The surface covered by this binder, on a DUF4136 domain-containing protein from Flavobacteriaceae, consisted of a β-strand, a neighbouring helix and the loops around them. The binder was a nanobody of 126 residues, numbered here sequentially along the chain. All structures and binding outcomes were computed, not measured.

Target sequence: MKTLKSIFALVSLICLVSCSSSKQTTVLDDDYKLTTVEYQAEDNSIEDLLNSYSDKSKFKKGQSLKESTFIQERERIAKLIRENKDPNFSIDQVSFEVDTTSTKNKFSVTAVVKE

Starting nanobody: EVQLQASGGGLVQAGGSLRLSCAASGRTSSIYVMAWFRQAPGKEREFVTAINLRVGLLSYTDSVKGRFTISRDNAKNTVYLEMNSLKPEDTAVYYCATSTRSKIKVFIKEEDFDYWGQGTQVTVSS

At the start, Gly56 and Leu58 of the binder's CDR2 loop formed backbone hydrogen bonds with target Phe96 in the strand. Binder Val55 rested on the helix at target Glu67, Phe70 and Ile71, while binder Leu57 spanned helix and strand. CDR3 reached the helix and adjacent loops. This design served as the first lead.

The first mutant combined Val55 to Tyr, Leu57 to Ser and Lys105 to His; the predicted verdict was detrimental. It could not be placed reliably on the target. Binder Leu57 had lain against target Phe70, Phe96, Glu97 and Val98, a largely hydrophobic patch that serine would probably cover poorly, although the other replacements may have shared the blame.

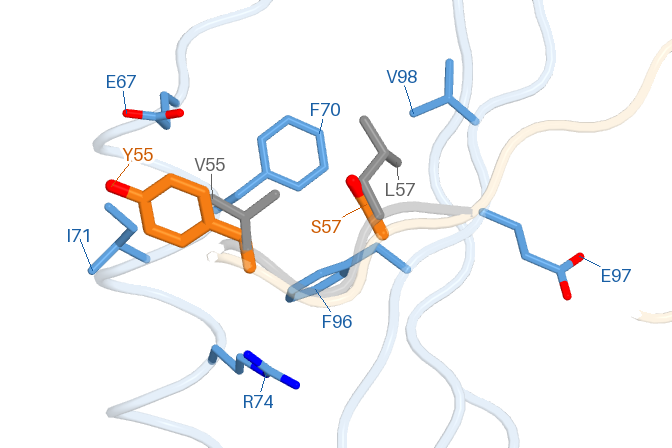
Val55 to Tyr and Leu57 to Ser, laid onto the earlier pose near target Phe70, Ile71 and Phe96, with old side chains gray, new ones orange and target residues blue. Dashes in these pictures mark polar contacts in a single prediction; a bond that most other predictions lack is treated as absent in the text.

The Leu58 to Tyr mutant was predicted to bind less strongly. Leucine had packed against target Ser95 and Glu97, and with tyrosine no dependable pose emerged. The aromatic ring may have been too bulky beside the strand.

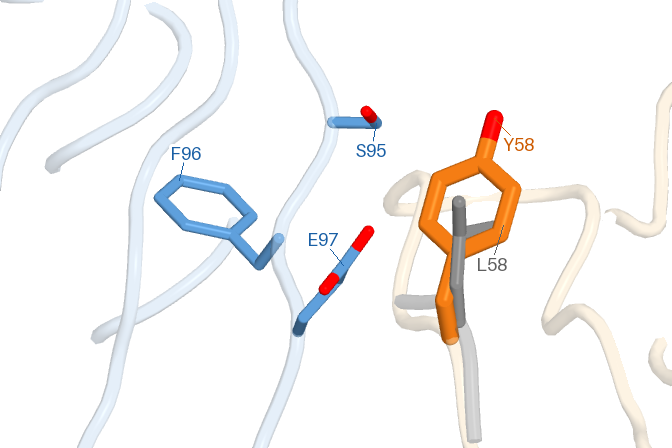
Leu58 to Tyr, laid onto the earlier pose beside target Ser95, Phe96 and Glu97.

For predicted binding, Asn52 to Lys, Val55 to Glu and Leu58 to Asn were together harmful. The binding geometry became uncertain. Binder Asn52 had only grazed target Glu67, but binder Val55 had packed against it, so a glutamate there plausibly met charge repulsion.

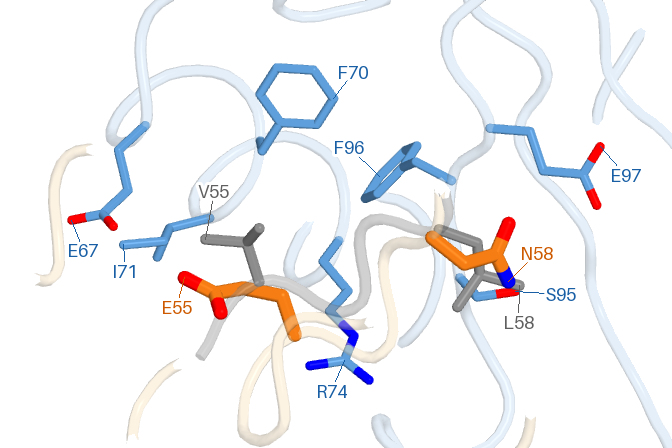
Val55 to Glu and Leu58 to Asn, laid onto the earlier pose near target Glu67, Phe70 and Glu97.

Owing to Phe107 to Gly, the modelled complex strengthened, and this mutant became the current lead. The phenylalanine had rested on target Val27 and Tyr32, whereas glycine merely brushed target Asp29. Lost packing did not explain a gain; perhaps glycine let CDR3 settle with less strain.

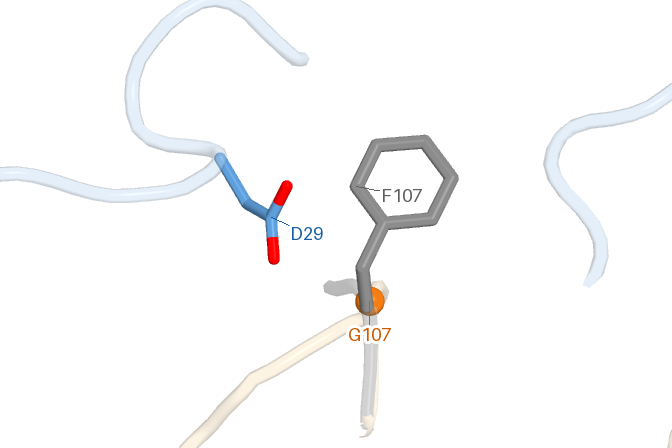
Phe107 to Gly near target Asp29, with the old binder laid onto the new pose.

The mutant assessed next carried Leu58 to Arg, Val106 to Asn and Gly107 to Pro, and its predicted binding was far weaker than the current lead's. No reliable pose was found. Polar side chains had replaced aliphatic ones that packed on target Ser95, Glu97 and Thr100, and proline may also have constrained the loop.

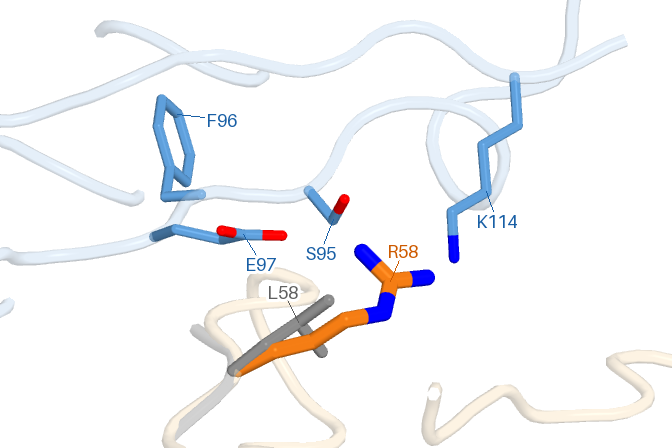
Leu58 to Arg, laid onto the earlier pose beside target Ser95, Phe96 and Glu97.

Leu53 to Tyr, Arg54 to Gln and Ser102 to Thr were evaluated together; the computed verdict was detrimental. Binder positions 53 and 102 stayed peripheral. Binder Arg54 had packed against target Ile71, whereas glutamine only skimmed target Glu67, Ile71 and Arg74, suggesting a looser hold on the helix.

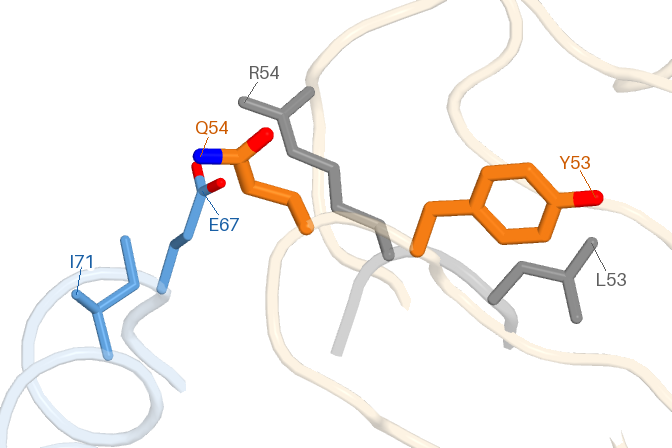
Arg54 to Gln and Leu53 to Tyr near target Glu67 and Ile71.

The mutant with Gly56 to Asn, Arg101 to Thr and Ile104 to Gly was expected to bind more strongly, and became the current lead. Binder Asn56 kept the backbone bond to target Phe96, packed on target Ser95 and hydrogen-bonded to the backbone of target Val94, a role well suited to a short amide. Binder Gly104 traded isoleucine's packing for a backbone bond with target Glu67, while binder position 101 made no lasting contact. As the pose shifted, binder Leu58 gained a backbone bond with target Val98, and binder Phe47 met target Val27. The richer hydrogen bonding probably helped, though no replacement was isolated.

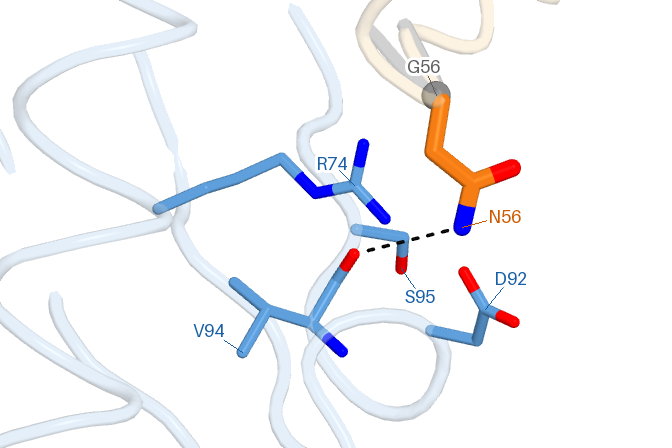
Gly56 to Asn among target Arg74, Asp92, Val94 and Ser95, with the old binder laid onto the new pose.

For modelled binding, Arg54 to Lys, Gly107 to Ser and Phe113 to Arg were very harmful. Lysine kept the charge but lost arginine's salt bridge to target Glu67. Serine lacked the backbone hydrogen bond that glycine by then made to target Asp30, and binder position 113 left target Val27. The pose moved, and binder Val106 also came off target Phe70.

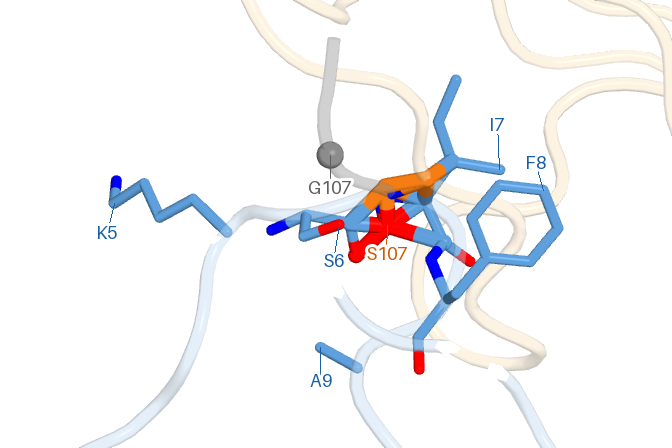
Gly107 to Ser with target Lys5 through Ala9, the old binder laid onto the new pose.

Owing to Leu58 to Ile, the predicted complex weakened. The backbone bonds to target Phe96 and Val98 survived, but packing on target Glu97 disappeared. Isoleucine branches closer to the backbone, which may have suited this pose less well.

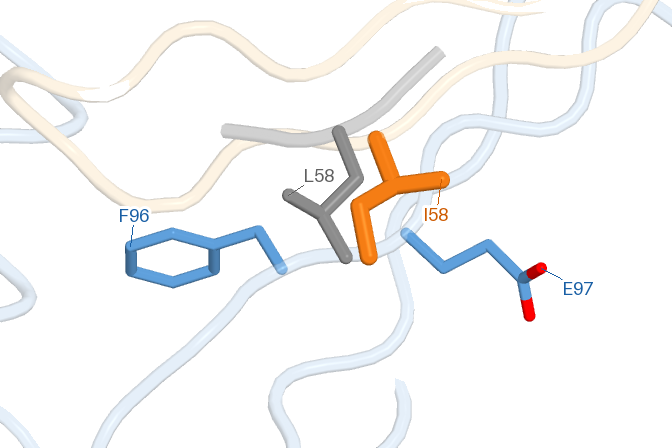
Leu58 to Ile beside target Phe96 and Glu97.

Next came Val106 to Ala, whose computed binding was weaker than the current lead's. Valine had contacted target Leu65, Glu67 and Phe70; alanine lay against target Leu28 in a shifted pose, and binder Asn56 lost its bond to target Val94. Valine's hydrophobic bulk apparently helped position the whole binder.

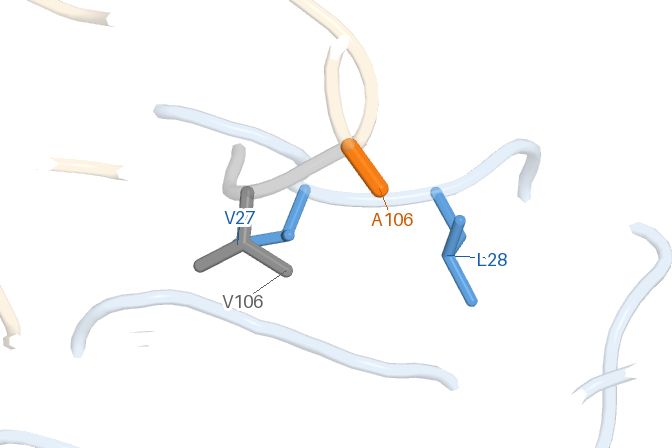
Val106 to Ala near target Val27 and Leu28, with the old binder laid onto the new pose.

Leu57 to Trp, Ser102 to Lys and Gly104 to Pro were evaluated together; the predicted verdict was strongly detrimental. No trustworthy pose remained. Tryptophan may have overfilled leucine's place against target Phe70 and Phe96, while proline, which lacks an amide hydrogen, may have disrupted the backbone bond to target Glu67.

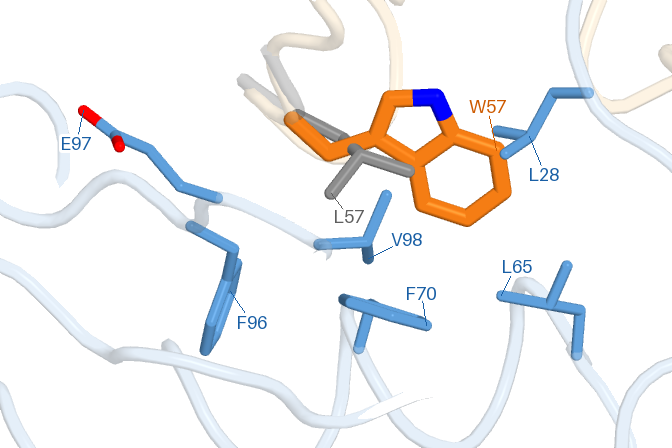
Leu57 to Trp, laid onto the earlier pose among target Leu65, Phe70, Phe96 and Val98.

The mutant with Arg54 to Gln, Val55 to Tyr and Gly104 to Asn was predicted to bind much less strongly. Its placement was unresolved, but each original residue had engaged target Glu67. Glutamine could not preserve the salt bridge, and tyrosine possibly crowded the helix.

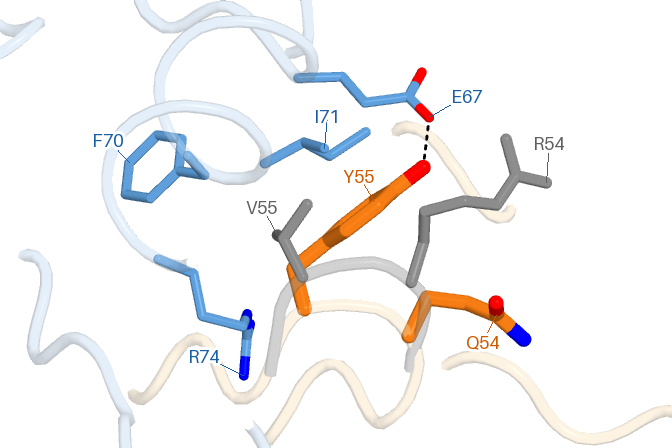
Val55 to Tyr and Arg54 to Gln near target Glu67, Phe70, Ile71 and Arg74.

For predicted binding, Leu58 to Ile, Lys105 to Ile and Glu110 to Pro were beneficial, and this mutant became the current lead. Binder position 105 exchanged a salt bridge with target Asp30 for hydrophobic contact with target Val98, while binder Pro110 had no persistent contact. In the shifted pose, binder Ile58 kept its backbone bonds and packed on target Glu97, as did binder Tyr60. Binder Arg54 gained a backbone hydrogen bond to target Arg74. Isoleucine at position 58 had been unfavorable alone, so its companions probably either accommodated it or outweighed its cost.

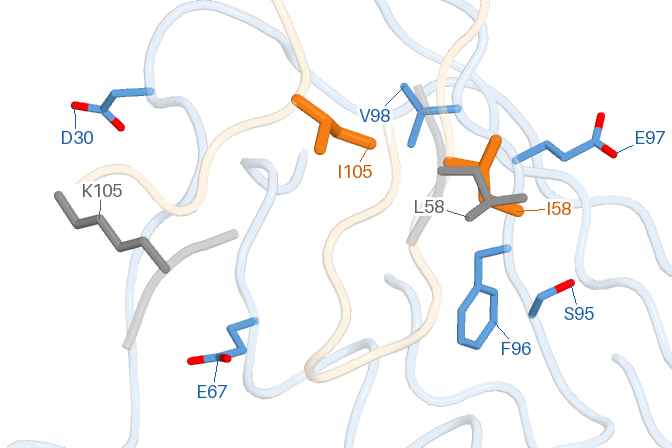
Leu58 to Ile and Lys105 to Ile near target Asp30, Glu97 and Val98.

Owing to Asn56 to Gly, Ile58 to Leu and Val106 to Gly, the modelled complex weakened greatly. Binder position 56 lost its hydrogen bonds to the backbone of target Asp92 and Val94, and binder position 58 its bond to target Val98. Binder Val106 had nestled among target Asp29, Tyr32, Leu65 and Thr100; in the altered pose, glycine held none of them.

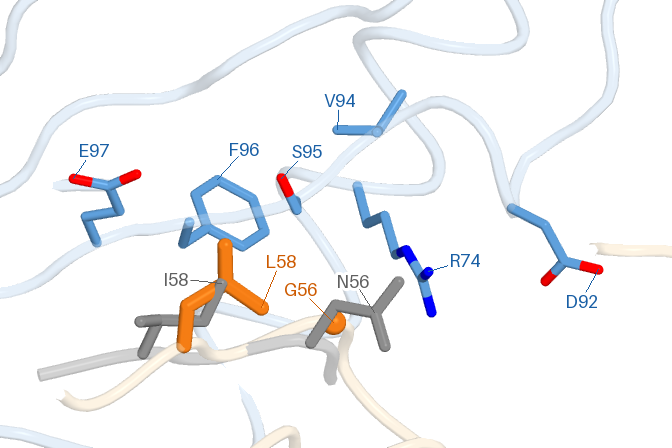
Asn56 to Gly and Ile58 to Leu beside target Asp92, Val94, Phe96 and Glu97.

The next mutant carried Val55 to Asp, Asn56 to Thr and Val106 to Ala, and its expected binding was far weaker than the current lead's. The pose shifted, and aspartate gave up valine's packing on target Phe70 and Ile71 while bringing a negative charge close to target Glu67. Threonine kept only the backbone bond to target Phe96, and alanine only the contact with target Leu65. Each change could have contributed.

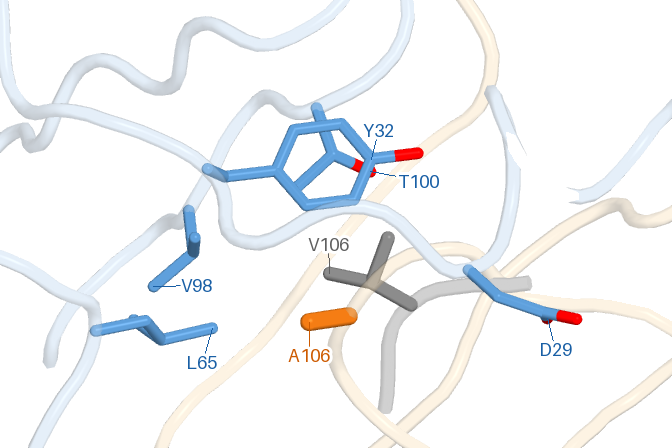
Val106 to Ala among target Asp29, Tyr32, Leu65 and Thr100.

Asn52 to Ser was evaluated alone; the computed verdict was detrimental. A glancing contact with target Leu28 vanished, and binder Lys103 and Val106 lost packing on target Thr26 and Asp29, respectively. The asparagine may therefore have acted indirectly, by supporting CDR3.

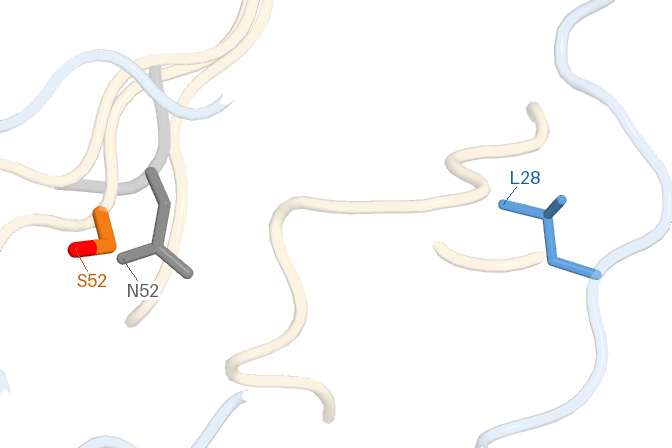
Asn52 to Ser near target Leu28.

The mutant with Val55 to Ile, Lys103 to Ile and Val106 to Leu was predicted to bind about as strongly, so the current lead stayed. Binder Ile55 still covered the helix, and binder Leu106 reached target Tyr32, Leu65, Val98, Thr100 and Phe107. Binder Ile103, however, lost lysine's hydrogen bond to target Thr26 and salt bridge to target Glu67. Gains and losses may have cancelled.

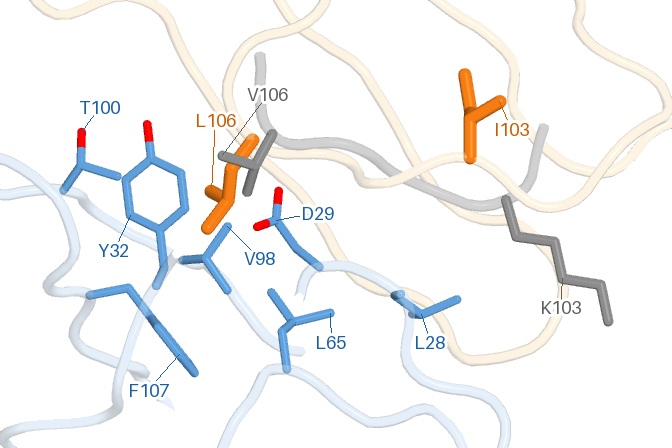
Val106 to Leu and Lys103 to Ile near target Leu28, Tyr32, Leu65 and Val98.

For modelled binding, Asn52 to Pro, Asn56 to Arg and Leu57 to Ile were very harmful. No convincing pose was obtained. Binder Asn56 had packed against target Arg74, where a long, positive side chain would plausibly be repelled, though proline and isoleucine may also have distorted CDR2.

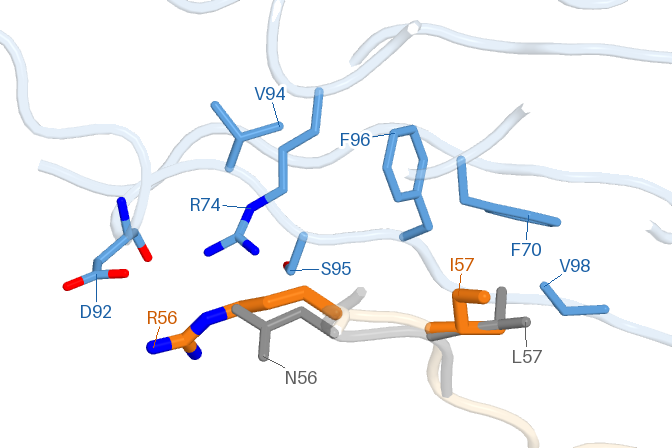
Asn56 to Arg and Leu57 to Ile near target Phe70, Arg74 and Phe96.

The best design overall, predicted to bind far better than the start, carried Gly56 to Asn, Leu58 to Ile, Arg101 to Thr, Ile104 to Gly, Lys105 to Ile, Phe107 to Gly and Glu110 to Pro. Its interface was modelled with confidence.

Final nanobody: EVQLQASGGGLVQAGGSLRLSCAASGRTSSIYVMAWFRQAPGKEREFVTAINLRVNLISYTDSVKGRFTISRDNAKNTVYLEMNSLKPEDTAVYYCATSTTSKGIVGIKPEDFDYWGQGTQVTVSS

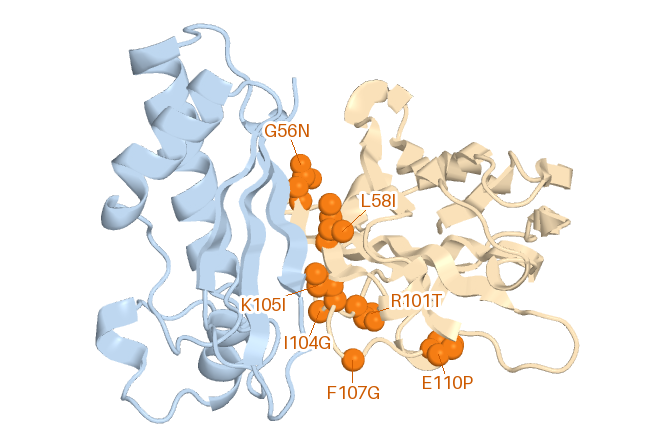
The whole final complex, with the target pale blue, the binder pale orange and side chains that differ from the start as orange spheres.

The predictions favored a binder whose CDR2 paired backbone to backbone with target Phe96 and Val98. Along that loop, they favored arginine at 54 for target Glu67, valine or isoleucine at 55 for target Phe70 and Ile71, and asparagine at 56 for the backbone of target Asp92 and Val94. Leucine suited binder position 57, between helix and strand, and leucine or isoleucine suited 58, depending on context. From the framework, Tyr60, Asp62 and Lys65 engaged target Glu97, Thr101 and Asp99, respectively.

In CDR3, the favored arrangement had Lys103 reaching target Thr26 and Glu67, Ile105 on target Val98, valine or leucine at 106 against target Tyr32 and Leu65, and glycines at 104 and 107. Single replacements argued against serine at binder position 52, tyrosine at 58 and alanine at 106. Combined replacements argued, less decisively, against losing binder Arg54, placing acidic residues at 55, putting large aromatics at 55 or 57, and introducing arginine at 56 or 58.